# Substitutions in a nanobody against a bacterial response regulator receiver protein

The starting design is a nanobody whose CDR3 lies along an edge strand of the target, a bacterial response regulator receiver protein. Its other loops and framework meet a neighbouring helix. Every structure and binding outcome here is computed, and nothing has been measured.

Target sequence: MDNSQGKILIVEDELIIAKSLARQLEKFMYEVVGIVSTGEKALAKIESDPPDLVLMDIVIAGEMDGIETAQKIQERFQIPVIYLTAYSDEETLKRVQESGSYGYILKPYKQREVHAAIMMALSRDQTFIHPEETE

Starting nanobody: QVQLQESGGGLVQAGGSLRLSCAASGSTSGIIGMGWYRQAPGKQRELVAHSQNDGSTSYADSVKGRFTISRDNAKNTVYLQMNSLKPEDTAVYYCNAHVAITPTFAFAYWGQGTQVTVSS

Co-folded model of the target and the binder:
């Protein structure tokens, strides 16, 4: 899938939700490299088949929550993470913002918002594109 | 779209002070929080300080008591006053801003960073 819009890992423990999201991303020409339900599996998957971006639910299975997992992903691999979450309370959103992610989308969301978020995040990778324009 | 411009970095002796500035331009009315992060060579990027629109602030333990984040909302600018600087504070300092793009979608914009070097 070398001509895809990018390689996406989904971290979500509700399989029906994850499969529906994967199907929609594939319609936007993304390659979904995996769906995993725990932070540990996410880290292992990234080691074996690194994505360009991770979509992360905050509440996931296993010992780490999605915020802890995202911090490890960004620290170890410098891969952008965008949260997909049902939680909008102030403390959770504060933790999300402080985690150094590329943003979040509250459920329910439109698939075009997820696509837009991915496109915005991928255009701001480590090699920042700044139109240093002459006027 | 939001663009972030950091300034105020430089070389300073241990024990000295610097004040970093990060000015946001563009569609700034949607900013819901701004913060500072740093990355030293060979290390992972870490939070330094964050300021929410409600006035709440957060600091990394390693900088509490020495660094102060503040905002000038009229200028959409966040500042980091860094006092009692140590060689281990040497890093590239990055500003970010979280912006509400829609009622359900917030995106984080990042600046290019400014180098801070603290000599012993």

Numbering is sequential along each chain, not by an antibody scheme. Binder Thr104, Ala106 and Ala108 form backbone hydrogen bonds with target Leu106, Tyr104 and Tyr102, respectively. Between them, binder Phe105 and Phe107 reach a largely hydrophobic patch around target Met120.

All substitutions are in the binder. Each candidate is built from and compared with the current lead, initially the starting design.

## Ile32→Leu

What happens when an isomer replaces this CDR1 isoleucine?

Prediction: The substitution is harmless, with computed binding about level. Isoleucine rests against target Gln97, while leucine only grazes Gln97 and Tyr104. Binder Gln44 also loses its hydrogen bond to the backbone of target Glu75. Neither original contact seems essential, but with no gain, Ile32 stays.

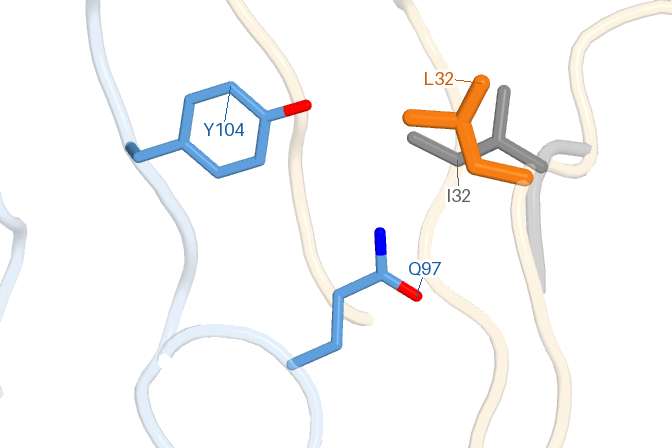
Ile32→Leu near target Gln97 and Tyr104, with the old side chain gray, the new one orange and target residues blue. Only one of the repeated predictions is pictured each time, with dashes for its possible hydrogen bonds; the discussion ignores those that don't recur across predictions.

## Phe105→Met

Can a flexible chain stand in for this CDR3 ring?

Prediction: Computed binding goes down. Phenylalanine touches target Ile105, Ala117 and Met120. Methionine keeps Ile105 but trades the others for Glu113, which loses its hydrogen bond to binder Thr102. A broad ring probably covers this hydrophobic surface better, and Phe105 is retained.

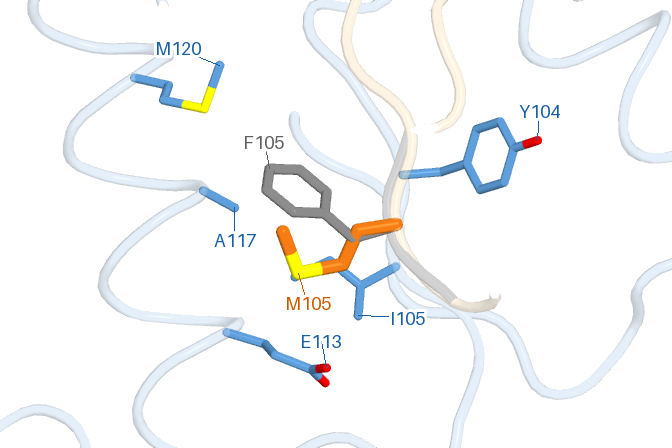
Phe105→Met among target Ile105, Glu113, Ala117 and Met120.

## His98→Arg

How does arginine fare at this CDR3 position?

Prediction: It is expected to destabilize the complex severely. Histidine lies against target Gln97, but the arginine candidate cannot be placed reliably, so its contacts are unknown. A long, charged side chain may be hard to fit here. His98 stays.

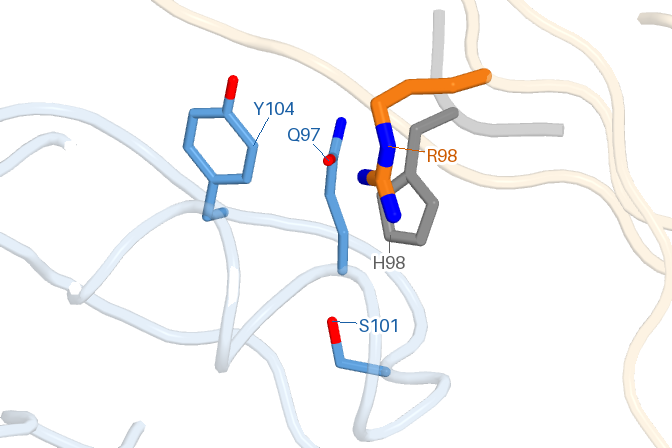
His98→Arg with target Gln97, Ser101 and Tyr104.

## Thr57→Val + Phe107→Met

What follows from removing a CDR2 hydroxyl and a CDR3 ring?

Prediction: The pair is harmful to computed binding. Binder position 57 only skims target Lys94 either way. Phe107 spans target Tyr102, Met120, Ala121 and Arg124, whereas methionine reaches just Ala117 and Met120. Binder Phe105 also leaves Met120. Poorer coverage is a plausible cause, though this candidate cannot separate the substitutions. Neither is kept.

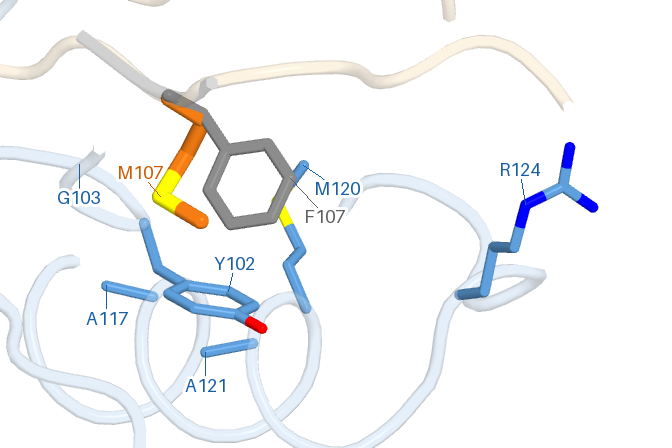
Phe107→Met with target Tyr102, Ala117, Met120, Ala121 and Arg124.

## Thr102→Asn + Tyr109→Phe

How do these conservative CDR3 changes play out?

Prediction: Together they lower computed binding. Asparagine preserves threonine's hydrogen bond to target Glu113. Without its hydroxyl, the binder's ring at 109 moves from target Arg124 to Met120. Either that shift or the asparagine's different shape could be responsible, and the current lead stands.

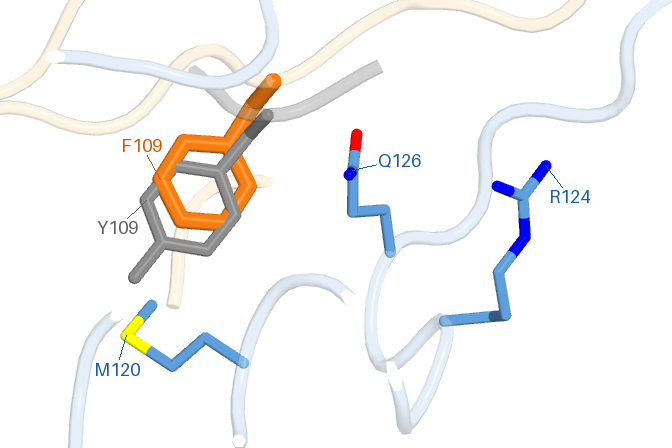
Tyr109→Phe near target Met120 and Arg124.

## Gly33→Ser + Ala106→Tyr

What do larger residues in CDR1 and CDR3 do?

Prediction: This pair is expected to stabilize the complex. Serine, like glycine, only brushes target Gln97. Tyrosine keeps alanine's backbone bond and contact with target Tyr104 and also reaches target Leu106. Binder Phe105 adds target Ala116, although binder Ile32 and Gln44 lose contacts.

The new ring plausibly buries more nonpolar surface, but serine may contribute too. Both are carried forward in the current lead.

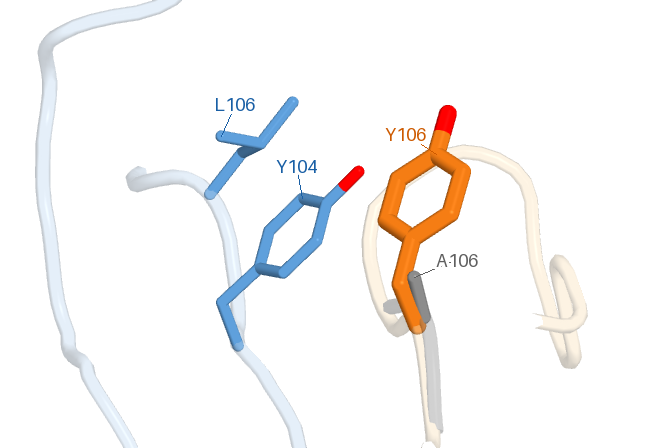
Ala106→Tyr beside target Tyr104 and Leu106.

## Ser33→Asn + Tyr109→Leu

What comes of an amide in CDR1 and a leucine in CDR3?

Prediction: Computed binding falls. Asparagine turns serine's faint contact with target Gln97 into a hydrogen bond. However, leucine makes no lasting contact where tyrosine grazed target Met120, and binder Ser58 loses a bond to target Lys94. An added hydrogen bond does not guarantee a net gain, and both substitutions are dropped.

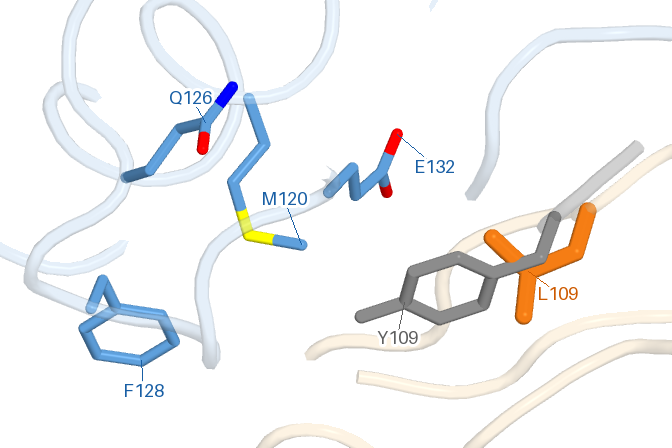
Tyr109→Leu with target Met120, Gln126 and Phe128.

## Met34→Arg

Does a positive charge at this CDR1 position matter?

Prediction: It is helpful, raising computed binding. Neither methionine nor arginine touches the target consistently. Elsewhere, binder Phe107 regains target Arg124, while binder Ser58 loses its bond to target Lys94. The effect may be indirect, as the contacts offer no clear explanation. Arg34 joins the current lead.

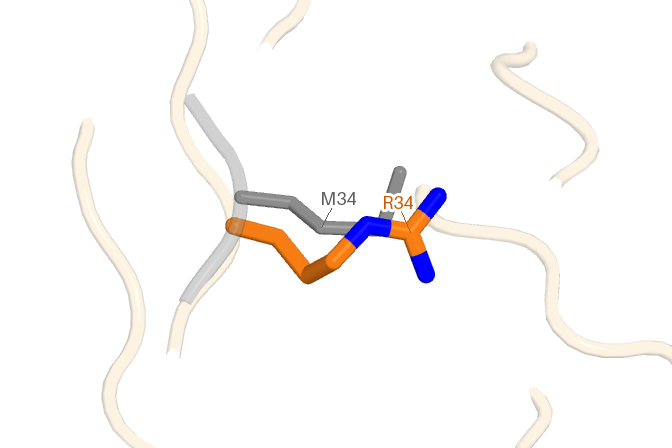
Met34→Arg, with no target residue close enough to be drawn.

## Phe107→Met

What does this CDR3 substitution do alone?

Prediction: Computed binding goes down. Methionine keeps target Tyr102 and Met120 and adds Ala117, but gives up Ala121 and Arg124. Binder Trp110 also loses target Phe128. With the substitution isolated, it appears that the ring spans this patch better than a narrow chain. Phe107 remains.

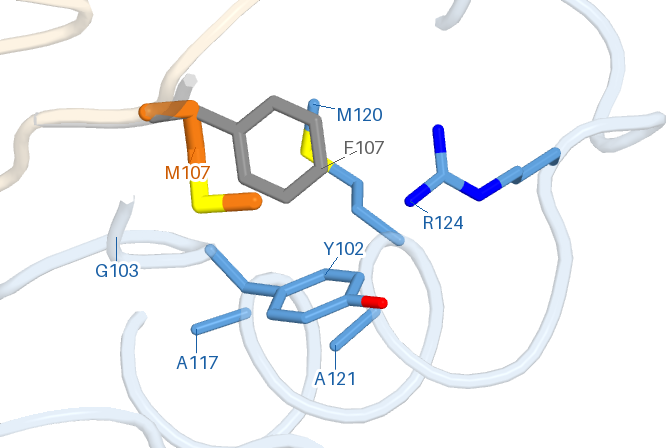
Phe107→Met among target Tyr102, Ala117, Met120, Ala121 and Arg124.

## Asp54→Ser + His98→Asn

How do small, neutral residues fare at these CDR2 and CDR3 sites?

Prediction: They are expected to destabilize the complex. Serine removes a negative charge near target Glu90 and forms no stable contact. In the current lead, His98 touches target Gln97 and Tyr104 and hydrogen-bonds to Ser101, but asparagine retains only Gln97. That loss may outweigh any relief of repulsion. Neither substitution is adopted.

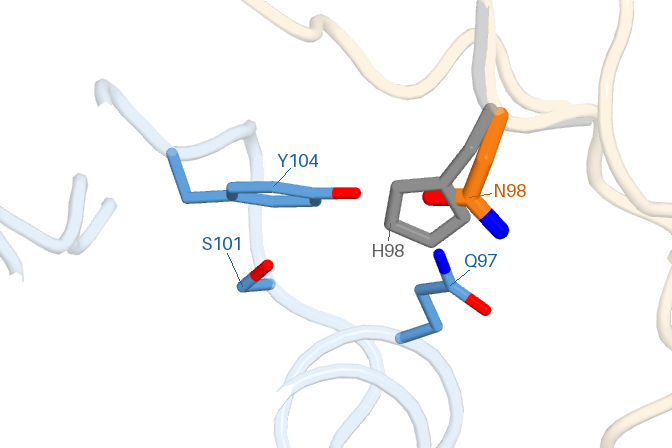
His98→Asn with target Gln97, Ser101 and Tyr104.

## Ala100→Arg + Thr104→Ser

What happens when one CDR3 residue grows and another shrinks?

Prediction: Computed binding goes up. Binder position 100 has no persistent target contact before or after. Serine preserves the backbone pairing with target Leu106 but loses threonine's packing there, and its hydrogen bond switches from target Glu113 to the backbone of Pro108. Binder Thr102 now also nestles against Glu113.

The loop may settle better without threonine's methyl, or arginine may suit the acidic target. Both enter the current lead, with their separate effects unresolved.

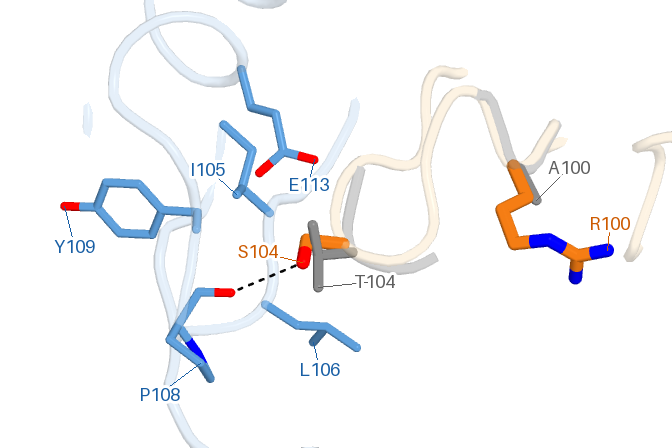
Ala100→Arg + Thr104→Ser, with target Leu106, Pro108 and Glu113.

## Tyr106→Met + Tyr109→Leu

Can aliphatic side chains replace these CDR3 tyrosines?

Prediction: Computed binding drops sharply. Methionine retains the backbone bond and touches the same target residues, Tyr104 and Leu106. Leucine swaps a glancing contact with target Met120 for one with Arg124, and binder His98 loses its bond to target Ser101. These modest changes do not fully explain so large a drop. Both tyrosines stay.

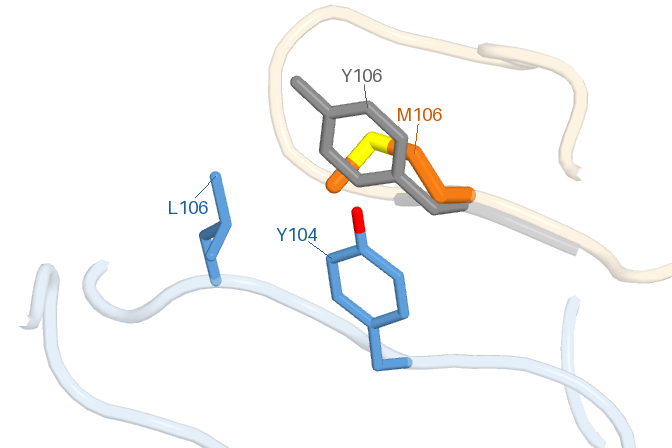
Tyr106→Met beside target Tyr104 and Leu106.

## Ser104→Ala

Does this CDR3 hydroxyl matter?

Prediction: Removing it is harmless, leaving computed binding about the same. Alanine loses the hydrogen bond to target Pro108, keeps the backbone pairing with target Leu106 and touches target Tyr109. The hydroxyl therefore looks dispensable, though the current lead keeps serine.

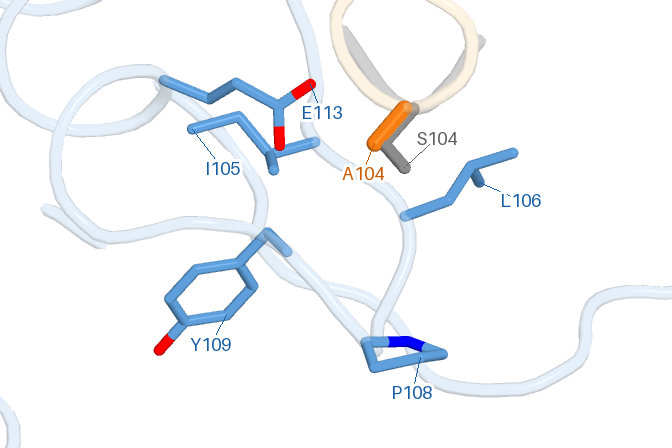
Ser104→Ala near target Leu106, Pro108 and Tyr109.

## His98→Asn + Ser104→Thr

What if threonine returns to CDR3 alongside an asparagine?

Prediction: The combination is harmful to computed binding. Asparagine again loses target Tyr104 and Ser101. Threonine recovers its packing with target Leu106 and bonds to Glu113 instead of Pro108, while binder Ile101, Thr102 and Trp110 lose packing contacts. Either substitution could be unsettling the loop, and neither is kept.

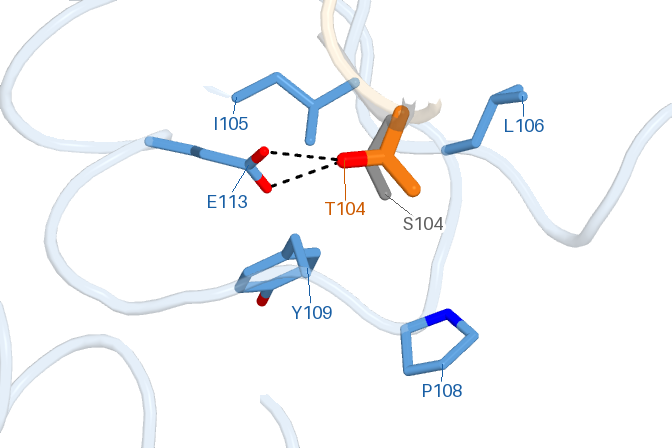
Ser104→Thr with target Leu106, Pro108 and Glu113.

## Gln52→Leu

How does a hydrophobic residue fare at this CDR2 site?

Prediction: It is expected to destabilize the complex. Glutamine hydrogen-bonds to target Gln97, which leucine can only brush, and binder Trp110 loses target Arg124. This polar spot probably needs a hydrogen-bonding partner, and Gln52 is retained.

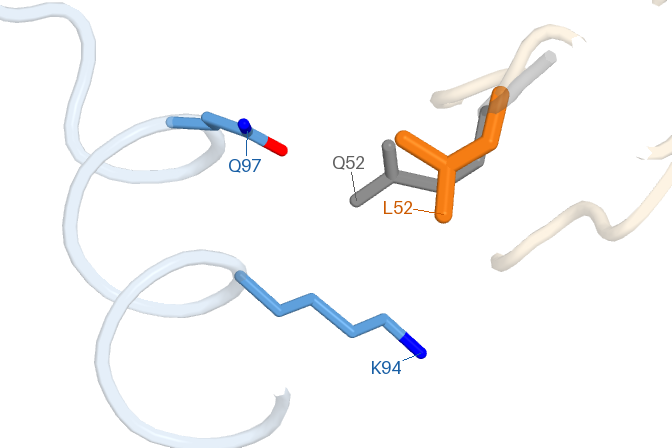
Gln52→Leu near target Lys94 and Gln97.

## Ile32→Leu + Ser104→Thr

How do these CDR1 and CDR3 substitutions combine?

Prediction: Computed binding goes down steeply. Leucine, like isoleucine in the current lead, only grazes target Gln97 and Tyr104. Threonine again favors target Leu106 and Glu113 over Pro108, and binder Thr102, Phe105 and Trp110 lose packing contacts.

Ile32→Leu was neutral earlier, so suspicion falls on threonine's extra bulk, although the background has since changed and the substitutions may interact. Both are set aside.

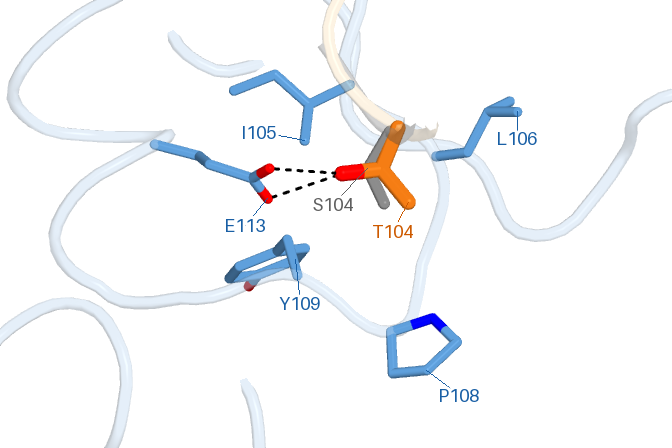
Ser104→Thr beside target Leu106, Pro108 and Glu113.

## Tyr106→Gln + Tyr109→Lys

What do flexible polar residues do in place of these CDR3 tyrosines?

Prediction: They are very harmful to computed binding. Glutamine keeps the backbone pairing and adds a hydrogen bond to target Tyr104, but loses target Leu106. Lysine loses tyrosine's light touch on target Met120, and binder His98 parts from target Ser101 and Tyr104. Polar chains seem poor substitutes for these rings, though the cost cannot be apportioned. The current lead is unchanged.

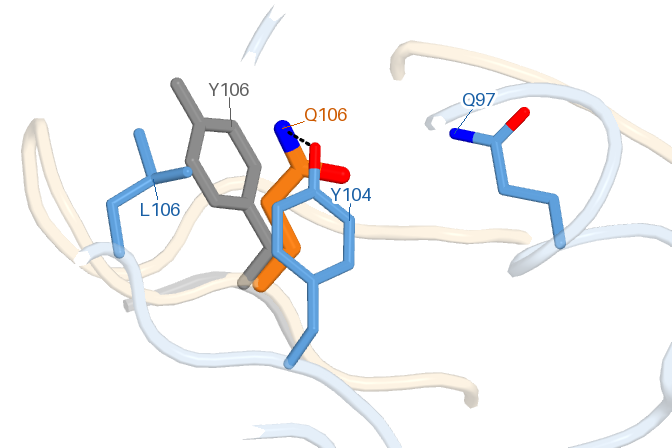
Tyr106→Gln with target Gln97, Tyr104 and Leu106.

## The resulting design

The best design carries Gly33→Ser + Met34→Arg + Ala100→Arg + Thr104→Ser + Ala106→Tyr. Its predicted binding is far better than the starting design's, and its interface is modelled with confidence.

Final nanobody: QVQLQESGGGLVQAGGSLRLSCAASGSTSGIISRGWYRQAPGKQRELVAHSQNDGSTSYADSVKGRFTISRDNAKNTVYLQMNSLKPEDTAVYYCNAHVRITPSFYFAYWGQGTQVTVSS

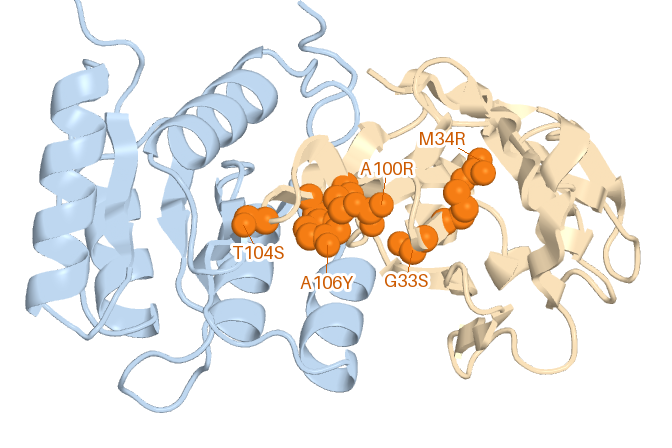
The final complex, with the target pale blue, the binder pale orange and side chains that differ from the start as orange spheres.

## What this target wants

The predictions favor a CDR3 that pairs with the target's edge strand through the backbones of binder positions 104, 106 and 108. Phenylalanines at binder 105 and 107 cover the patch around target Met120, and methionine is a poorer fit at either.

Evidence from paired substitutions also favors tyrosine at binder 106, over target Tyr104 and Leu106, and at binder 109, despite its sparse contacts. Binder 104 seems best kept small, with serine and alanine about equal.

Around target Gln97, the predictions favor hydrogen-bonding side chains, namely binder Gln52 and His98. Binder Arg34 helps computed binding for unclear reasons, while Ser33 and Arg100 are supported only as members of pairs.

The predictions argue against arginine at binder 98, leucine at binder 52 and, less certainly, asparagine at 98 or threonine at 104. Above all, they favor keeping the CDR3 aromatic rings, even when a replacement touches the same residues or adds a hydrogen bond.